# Antibody substitutions against Pedomonas 6-carboxytetrahydropterin synthase

This site on 6-carboxytetrahydropterin synthase from Pedomonas mixes acidic, basic and nonpolar side chains across helices and adjoining loops. An antibody must cover the nonpolar patches without stranding the charges between them. All structures and binding effects described here came from evaluating computer models, not from measurement.

Target sequence: MPYEITKSFLFDAAHQLASNVTPGHIYAGVHGHSFEAELAFAGEPDPETGWVKDLGEIDRILNAIRDQLDHKYLNEVPGLEKPTLENICAWIWNRVQPDLPELVRVTVRRGSFREACTYTGPIA

Starting antibody Fv: VH: EVQLVESGGGLVQPGGSLRLSCAASGFTIIDDSIHWVRQAPGKGLEWVASIRPDLNLMYYADSVKGRFTISADTSKNTAYLQMNSLRAEDTAVYYCARSERIPGQRFLYWGQGTLVTVSS VL: DIQMTQSPSSLSASVGDRVTITCRASQSINNYLAWYQQKPGKAPKLLIYSASTLESGVPSRFSGSRSGTDFTLTISSLQPEDFATYYCQQLYNRPYTFGQGTKVEIK

The two are predicted to dock like this:
């Protein structure tokens, strides 16, 4: 695929990972973060429009996804009971890819963007 | 077990309206996409509309855009197709079908269909 | 819109024959293609998805393959219950278009 288009959205959410760490670990309590999700879409431009994909359609779907995450306690979002960066990436992928098959990667960053996870879908 | 049951088909005059229902059981429609596919007598299959209730996303074939409205009532686990300004070419058996969010997009579960006849 | 050109429109074959049905997409659809079987008066039944993945419970005599934008459904040894119309469908982009169908008659 010769072209990639990227779109990002921000969301603010809380999460807890106590079940993954020992008591007293810095990740044991509830933490609030600003997250950035960046999605990349690959393909060939349509001959009539010149677009790989309509950015308005991408925006419509990503806004719906953002609304399910923003200002939420992620542990209570269905499918994010263990809201690691890895699981957030997969959660977003699984909800976007069916409607936007051009999706080739999801990157989720948190904190001052010092931590990130990238998911490129299931291995074929 | 997963079931989809269509209802609401019948005879209607051109320019008339009809509302189809797709009652689902054995799964919760909010987790999936519901599609309407029609088949004119003796003809092939045509995708008509889709709804993804969790994201409130609706999609339509050009042949029905502006005339048909797909919707869902998750409290009743039912999808609907409101058909307005009906034309003779809308005569078909209308199926509802389910696709899941898991990889490998496909229409695995289908209802048995409901006949819509648009005739003077 | 992505057009799916299916061929042949009909065929006759004997029990035990190898049957091949083809579908060509008007643009790349990756492997987002499904095959369905439909018997008279019944809803379509999924056979194959993702171009080559056999749905659970479908007999192994059915197989699917892809070469670029050309897709093939093969029935390795036709059985009497395989009398039906077969459809391909692309699920890459909306509208999720179907091929015109192939009627398989057993003689």
């Amino acid at each position: 695929m010769p072209y990639e288009i990227t779109k990002s959205f921000l969301f603010d959410a809380a999460h807890q990972l106590a079940s993954n760490v020992t008591p007293g670990h810095i990740y044991a309590g509830v933490h609030g973060h600003s997250f950035e999700a960046e999605l990349a879409f690959a393909g060939e431009p349509d001959p009539e429009t010149g677009w790989v994909k309509d950015l308005g359609e991408i925006d419509r779907i990503l806004n719906a996804i953002r609304d399910q995450l923003d200002h939420k306690y992620l542990n209570e979002v269905p499918g994010l009971e263990k809201p690691t960066l890895e699981n957030i990436c997969a959660w977003i992928w699984n909800r976007v890819q069916p409607d936007l098959p051009e999706l080739v990667r999801v990157t989720v960053r948190r904190g001052s963007f010092r931590e990130a996870c990238t998911y490129t879908g299931p291995i074929a | 077990e997963v079931q989809l049951v269509e209802s609401g088909g019948g005879l209607v005059q051109p320019g008339g309206s009809l509302r189809l229902s797709c009652a689902a059981s054995g799964f919760t429609i909010i987790d999936d996409s519901i599609h309407w596919v029609r088949q004119a007598p003796g003809k092939g299959l045509e995708w008509v509309a889709s709804i993804r209730p969790d994201l409130n996303l609706m999609y339509y074939a050009d042949s029905v855009k502006g005339r048909f409205t797909i919707s869902a009532d998750t409290s009743k686990n039912t999808a609907y197709l409101q058909m307005n300004s009906l034309r003779a070419e809308d005569t078909a058996v209308y199926y509802c079908a389910r696709s899941e969010r898991i990889p490998g997009q496909r229409f695995l579960y289908w209802g048995q269909g409901t006949l819509v006849t648009v005739s003077s | 819109d992505i057009q799916m050109t299916q061929s042949p429109s009909s065929l006759s074959a004997s029990v035990g024959d190898r049957v091949t049905i083809t579908c060509r997409a008007s643009q790349s659809i990756n492997n987002y293609l499904a095959w369905y079987q439909q018997k008279p008066g019944k809803a379509p039944k999924l056979l194959i998805y993702s171009a080559s993945t056999l749905e659970s419970g479908v007999p192994s005599r059915f197989s699917g393959s892809r070469s670029g934008t050309d897709f093939t459904l093969t029935i390795s040894s036709l059985q009497p219950e395989d009398f039906a119309t077969y459809y391909c469908q692309q699920l890459y982009n909306r509208p999720y278009t179907f091929g015109q169908g192939t009627k398989v008659e057993i003689k």

Numbering is sequential along each chain. Each candidate was compared with the parent, the best design at that point.

1. Heavy-chain Leu57Gly removed a CDR-H2 side chain that lay against target Arg60. The variant's predicted affinity came out far behind the parent's. No reliable pose emerged, suggesting that the leucine's nonpolar bulk, or its restraint of the loop, mattered.

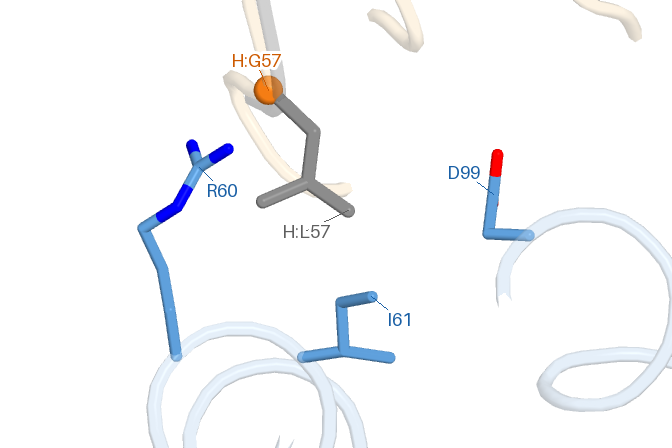
Heavy-chain Leu57Gly laid onto the parent's pose near target Arg60 and Ile61, with the old side chain gray, the new residue orange and the target blue. These views use one predicted model apiece and draw its polar contacts as dashes; the discussion ignores those that don't recur across predictions.

2. Heavy-chain Arg52Asn + Ile102Val + light-chain Tyr92Phe came next. Arg52 had engaged target Arg95 and formed a salt bridge with Asp99, Tyr92 had touched target Pro101 and Glu102, and Ile102 had no steady partner. Per the model, the combination probably impaired recognition severely. Without a dependable pose, the cause remained unclear.

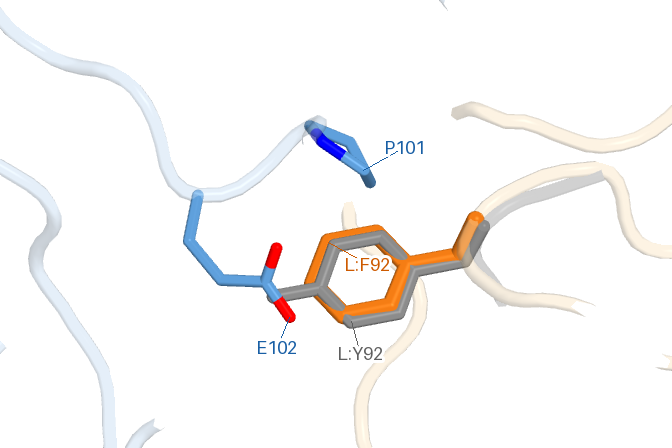
Light-chain Tyr92Phe laid onto the parent's pose beside target Pro101 and Glu102.

3. Heavy-chain Asp54Glu + light-chain Leu91Phe + Tyr92Phe altered CDR-H2 and CDR-L3. Asp54 had hydrogen-bonded through its backbone to target Gln68, while Leu91 made no lasting contact and Tyr92 met target Pro101 and Glu102. The set was expected to strengthen the complex and became the parent. Glu54 added a salt bridge to target Arg95, Phe92 made a backbone hydrogen bond to target Lys53, and Phe91 found no partner. Glutamate's longer reach may have helped, although no candidate isolated it.

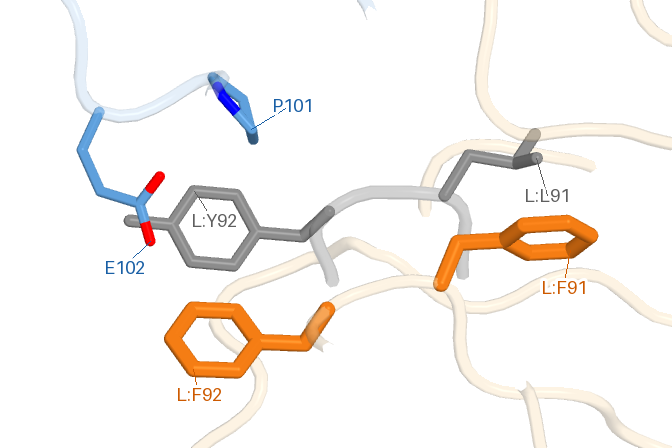
Light-chain Tyr92Phe + Leu91Phe, with target Pro101 and Glu102.

4. In heavy-chain Leu57Ala + Tyr59His + light-chain Tyr32Lys, the old residues had covered target Arg60, Ile61 and Ala64 (Leu57), Glu57 and Arg60 (Tyr59), and Pro101 (Tyr32). The modelled interface was plausibly far less stable, with no convincing pose. Shrinking the leucine and replacing the tyrosines may have removed too much nonpolar surface.

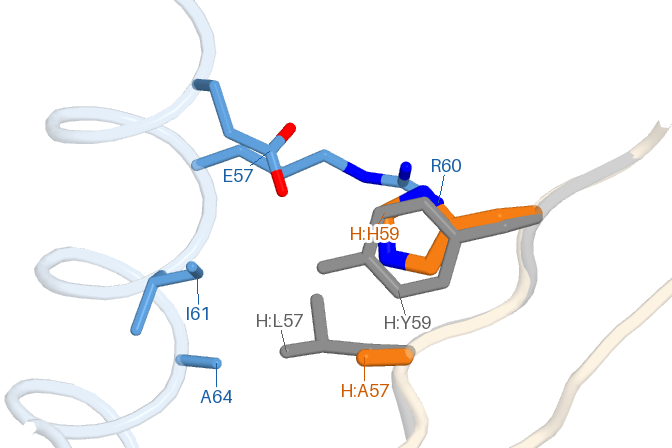
Heavy-chain Tyr59His + Leu57Ala laid onto the parent's pose near target Glu57, Arg60, Ile61 and Ala64.

5. Heavy-chain Arg52Asn + Glu100Pro + Phe107Arg replaced the arginine engaging target Arg95 and Asp99, along with CDR-H3 residues lacking steady contacts. Predicted affinity came out ahead, making this the parent. The pose shifted: Asn52 hydrogen-bonded to target Asp99, and heavy-chain Pro103 settled against target Trp93 and Asn94. Pro100 and Arg107 stayed out of contact but may have reshaped their loop. Arg52Asn had also appeared in candidate 2, so its own contribution was uncertain.

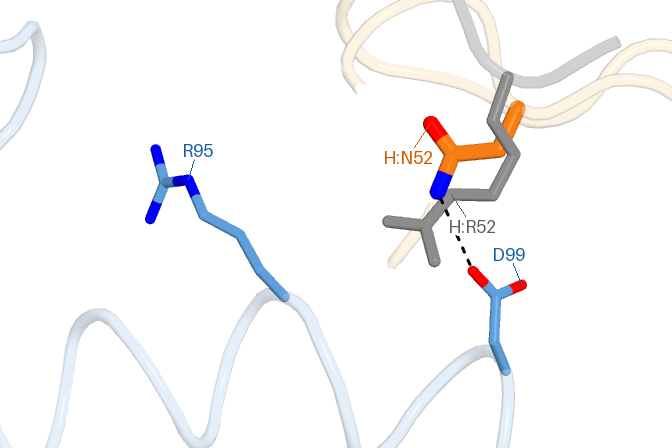
Heavy-chain Arg52Asn, with target Arg95 and Asp99.

6. Heavy-chain Leu55Ile + Leu57Ile + Tyr59Thr changed the residues facing a target helix. Leu55 had rested on target Ile65 and Gln68, Leu57 on Arg60 and Ile61, and Tyr59 had only grazed the surface. Recognition was predicted to suffer greatly. Ile57 kept its partners, but Ile55 moved to target Ala64, Thr59 lost contact, and heavy-chain Glu54 lost its bond to target Gln68. Side chains branching near the backbone may have fitted poorly.

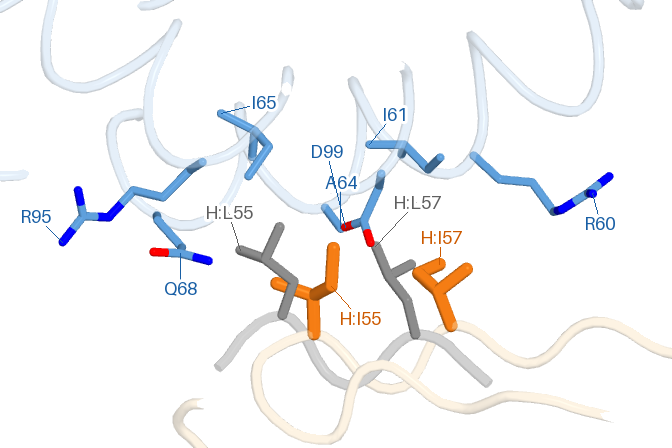
Heavy-chain Leu55Ile + Leu57Ile, with target Arg60, Ile61, Ala64, Ile65 and Gln68.

7. Heavy-chain Leu57Ser put a small polar residue where leucine had covered target Arg60 and Ile61. It was expected to weaken the complex. Ser57 held no steady contact, and neighboring Glu54 and Leu55 let go of target Gln68. As with glycine, lost hydrophobic packing was the likely reason.

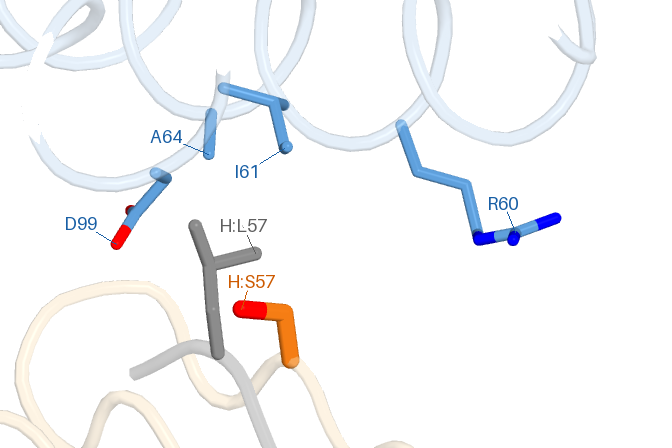
Heavy-chain Leu57Ser, with target Arg60, Ile61 and Ala64.

8. Heavy-chain Gly104Ile + Arg106His + light-chain Phe92Asn followed. Gly104 had hydrogen-bonded to target Gln97, Arg106 had reached the target's Pro98 backbone and Pro101, and Phe92 had lain against target Pro101 and Glu102. The computed interface was plausibly much less stable. Ile104 touched target Pro98 instead, His106 disengaged, and Asn92 merely brushed target Pro101. Heavy-chain Pro103 left target Trp93 and Asn94, perhaps because added bulk displaced the loop.

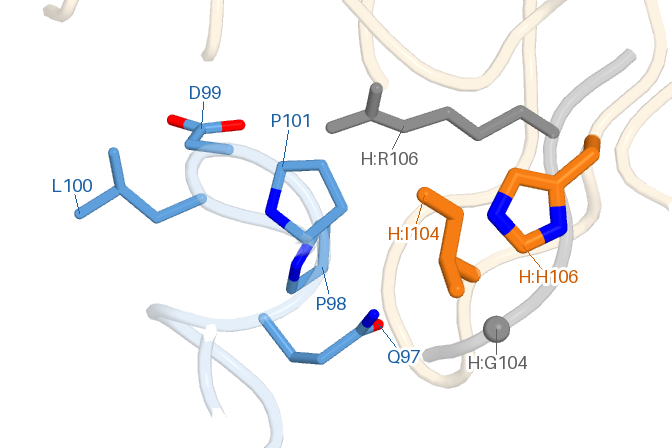
Heavy-chain Arg106His + Gly104Ile, with target Gln97, Pro98 and Pro101.

9. Heavy-chain Leu55Lys + light-chain Phe92Leu + Arg94Trp replaced the residues meeting target Ile65 and Gln68 (Leu55), Pro101 and Glu102 (Phe92), and Glu57 and Asp99 (Arg94). Predicted affinity fell far behind, and the model found no credible pose. Losing the salt bridge to target Glu57 and placing charge beside target Ile65 were both possible causes.

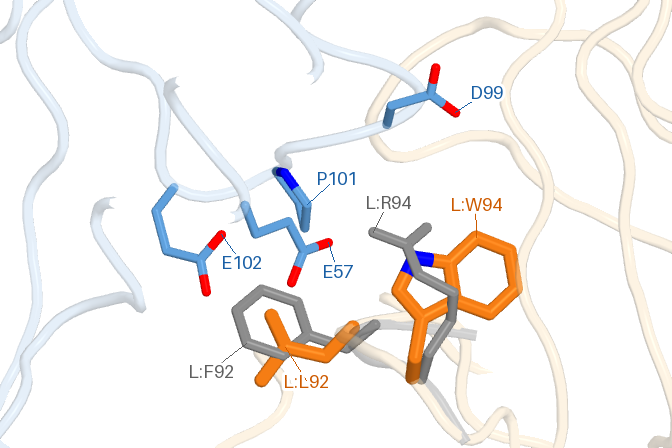
Light-chain Arg94Trp + Phe92Leu laid onto the parent's pose near target Glu57, Asp99, Pro101 and Glu102.

10. Heavy-chain Leu55Arg + Pro103Asn + Gly104Val again changed the leucine on target Ile65 and Gln68. Pro103 had nestled among target Trp93, Asn94, Gln97 and Pro98, with Gly104 bonded to Gln97. Per the model, recognition was probably badly impaired, and the pose was unresolved. Polar groups may have suited these packing sites poorly, or valine may have strained the loop.

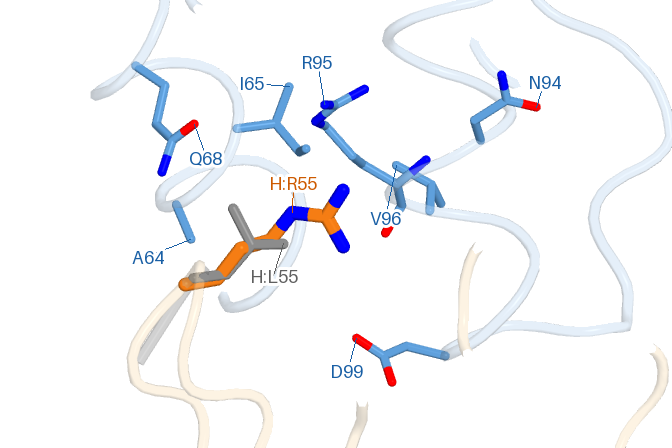
Heavy-chain Leu55Arg laid onto the parent's pose near target Ile65, Gln68 and Arg95.

11. Heavy-chain Pro103Tyr + Gly104His + Arg106Lys rebuilt the CDR-H3 stretch contacting target Trp93, Asn94, Gln97, Pro98 and Pro101. A weaker complex was expected. Tyr103 reached target Pro122 but left Asn94 and Pro98, His104 lost the hydrogen bond to target Gln97, and Lys106 kept the bond to the target's Pro98 backbone. The compact proline-glycine pair probably fitted more closely.

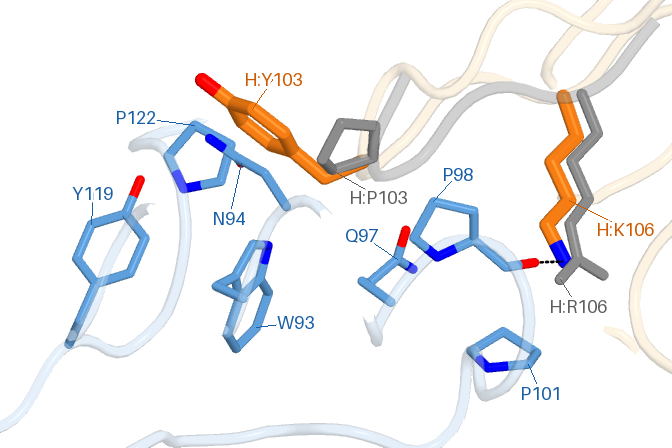
Heavy-chain Pro103Tyr + Arg106Lys, with target Trp93, Gln97, Pro98 and Pro122.

12. In heavy-chain Leu57Tyr + Ile102Thr + light-chain Phe92Ile, the old residues had covered target Arg60 and Ile61, skimmed Pro98, and met Pro101 and Glu102, respectively. The predicted interface was plausibly far less stable, with no trustworthy pose. Tyrosine may have crowded the helix, but the accompanying substitutions prevented a firm conclusion.

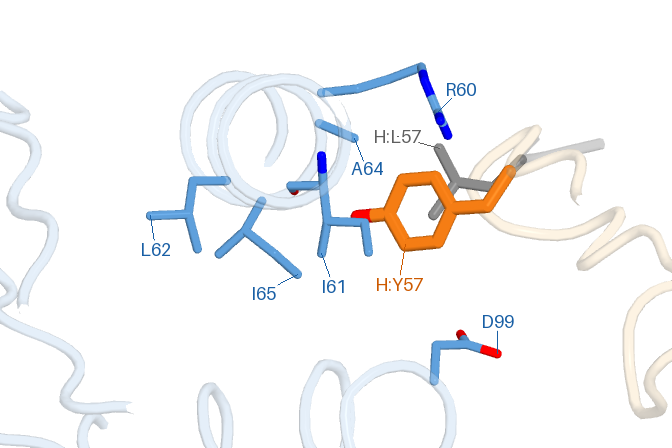
Heavy-chain Leu57Tyr, with target Arg60, Ile61 and Ala64.

13. Heavy-chain Arg106Gln removed the charge from a residue that had bonded to the target's Pro98 backbone and touched Pro101. Predicted affinity came out ahead, and the variant became the parent. Gln106 kept that bond and lay against Pro98. Heavy-chain Tyr59 gained packing with target Arg60 and Ile61 and a hydrogen bond to Asp99, while heavy-chain Asn52 and Glu54 lost hydrogen bonds. A neutral donor apparently sufficed for the backbone carbonyl and may have let the antibody seat better.

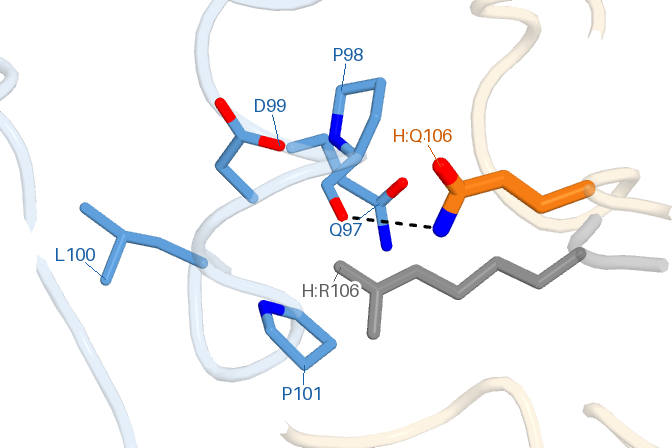
Heavy-chain Arg106Gln, with target Pro98 and Pro101.

14. Heavy-chain Leu55Tyr + Tyr59Phe + Gly104Tyr involved the residues contacting target Ile65 and Gln68 (Leu55), Arg60, Ile61 and Asp99 (Tyr59), and Gln97 (Gly104). Per the model, recognition probably deteriorated sharply. No pose was well supported, so crowding by the new tyrosines and loss of the hydroxyl bonded to target Asp99 could not be distinguished.

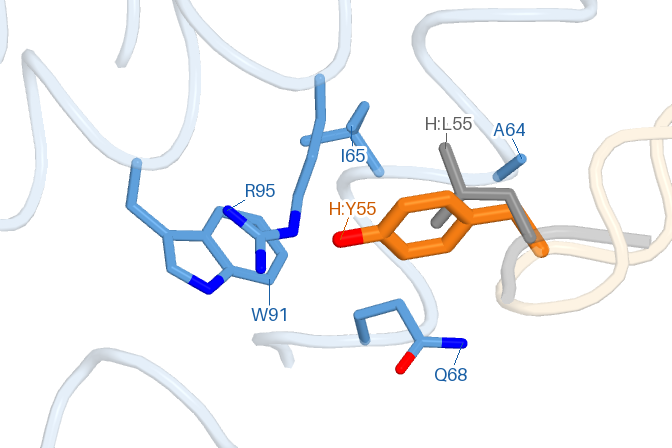
Heavy-chain Leu55Tyr laid onto the parent's pose near target Ala64, Ile65 and Gln68.

15. Light-chain Asn93Ser shortened a residue hydrogen-bonded to target Lys53 and Glu102. It was expected to leave the complex about as strong, and the parent was retained. Ser93 only grazed those residues, while heavy-chain Asn52 regained its bond to target Asp99. Either this compensated, or the asparagine's bonds had contributed little.

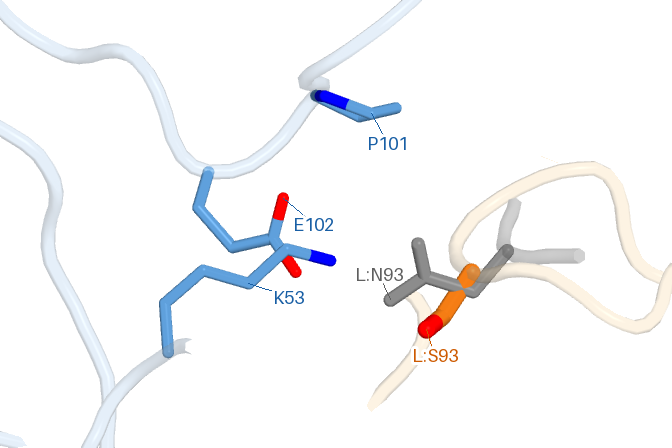
Light-chain Asn93Ser, with target Lys53 and Glu102.

Candidate 13 was the best overall, carrying heavy-chain Arg52Asn + Asp54Glu + Glu100Pro + Arg106Gln + Phe107Arg and light-chain Leu91Phe + Tyr92Phe. Its predicted binding far exceeded the starting antibody's, although confidence in its interface was only moderate.

Final sequence: VH: EVQLVESGGGLVQPGGSLRLSCAASGFTIIDDSIHWVRQAPGKGLEWVASINPELNLMYYADSVKGRFTISADTSKNTAYLQMNSLRAEDTAVYYCARSPRIPGQQRLYWGQGTLVTVSS VL: DIQMTQSPSSLSASVGDRVTITCRASQSINNYLAWYQQKPGKAPKLLIYSASTLESGVPSRFSGSRSGTDFTLTISSLQPEDFATYYCQQFFNRPYTFGQGTKVEIK

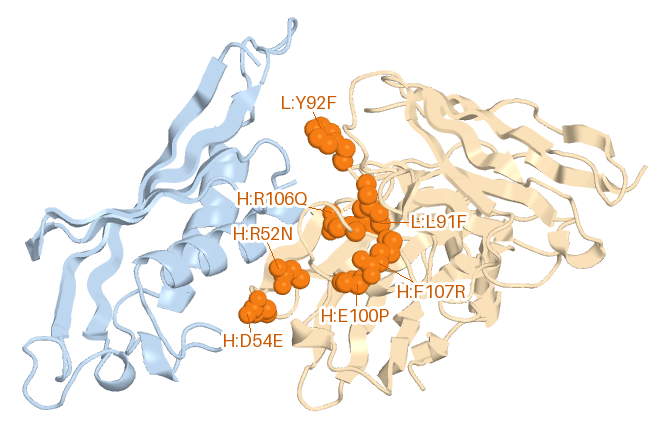
The final complex, with the target pale blue, the antibody pale orange and side chains differing from the start as orange spheres.

The predictions favored leucines at heavy-chain 55 and 57 against the target helix spanning Arg60 to Gln68, with heavy-chain Tyr59 supplying a ring and a hydroxyl for target Asp99. They favored compact heavy-chain Pro103 and Gly104 beside target Trp93 and Gln97, and neutral Gln106 at the target's Pro98 backbone. Light-chain aromatics at 32 and 92 covered target Pro101, while heavy-chain Glu54 and light-chain Arg94 complemented target Arg95 and Glu57. Light-chain 93 tolerated serine.

The clearest change to avoid was a small residue at heavy-chain 57. Charged or aromatic residues at heavy-chain 55 and anything larger than glycine at heavy-chain 104 also appeared disfavored, although these were tested only in combinations.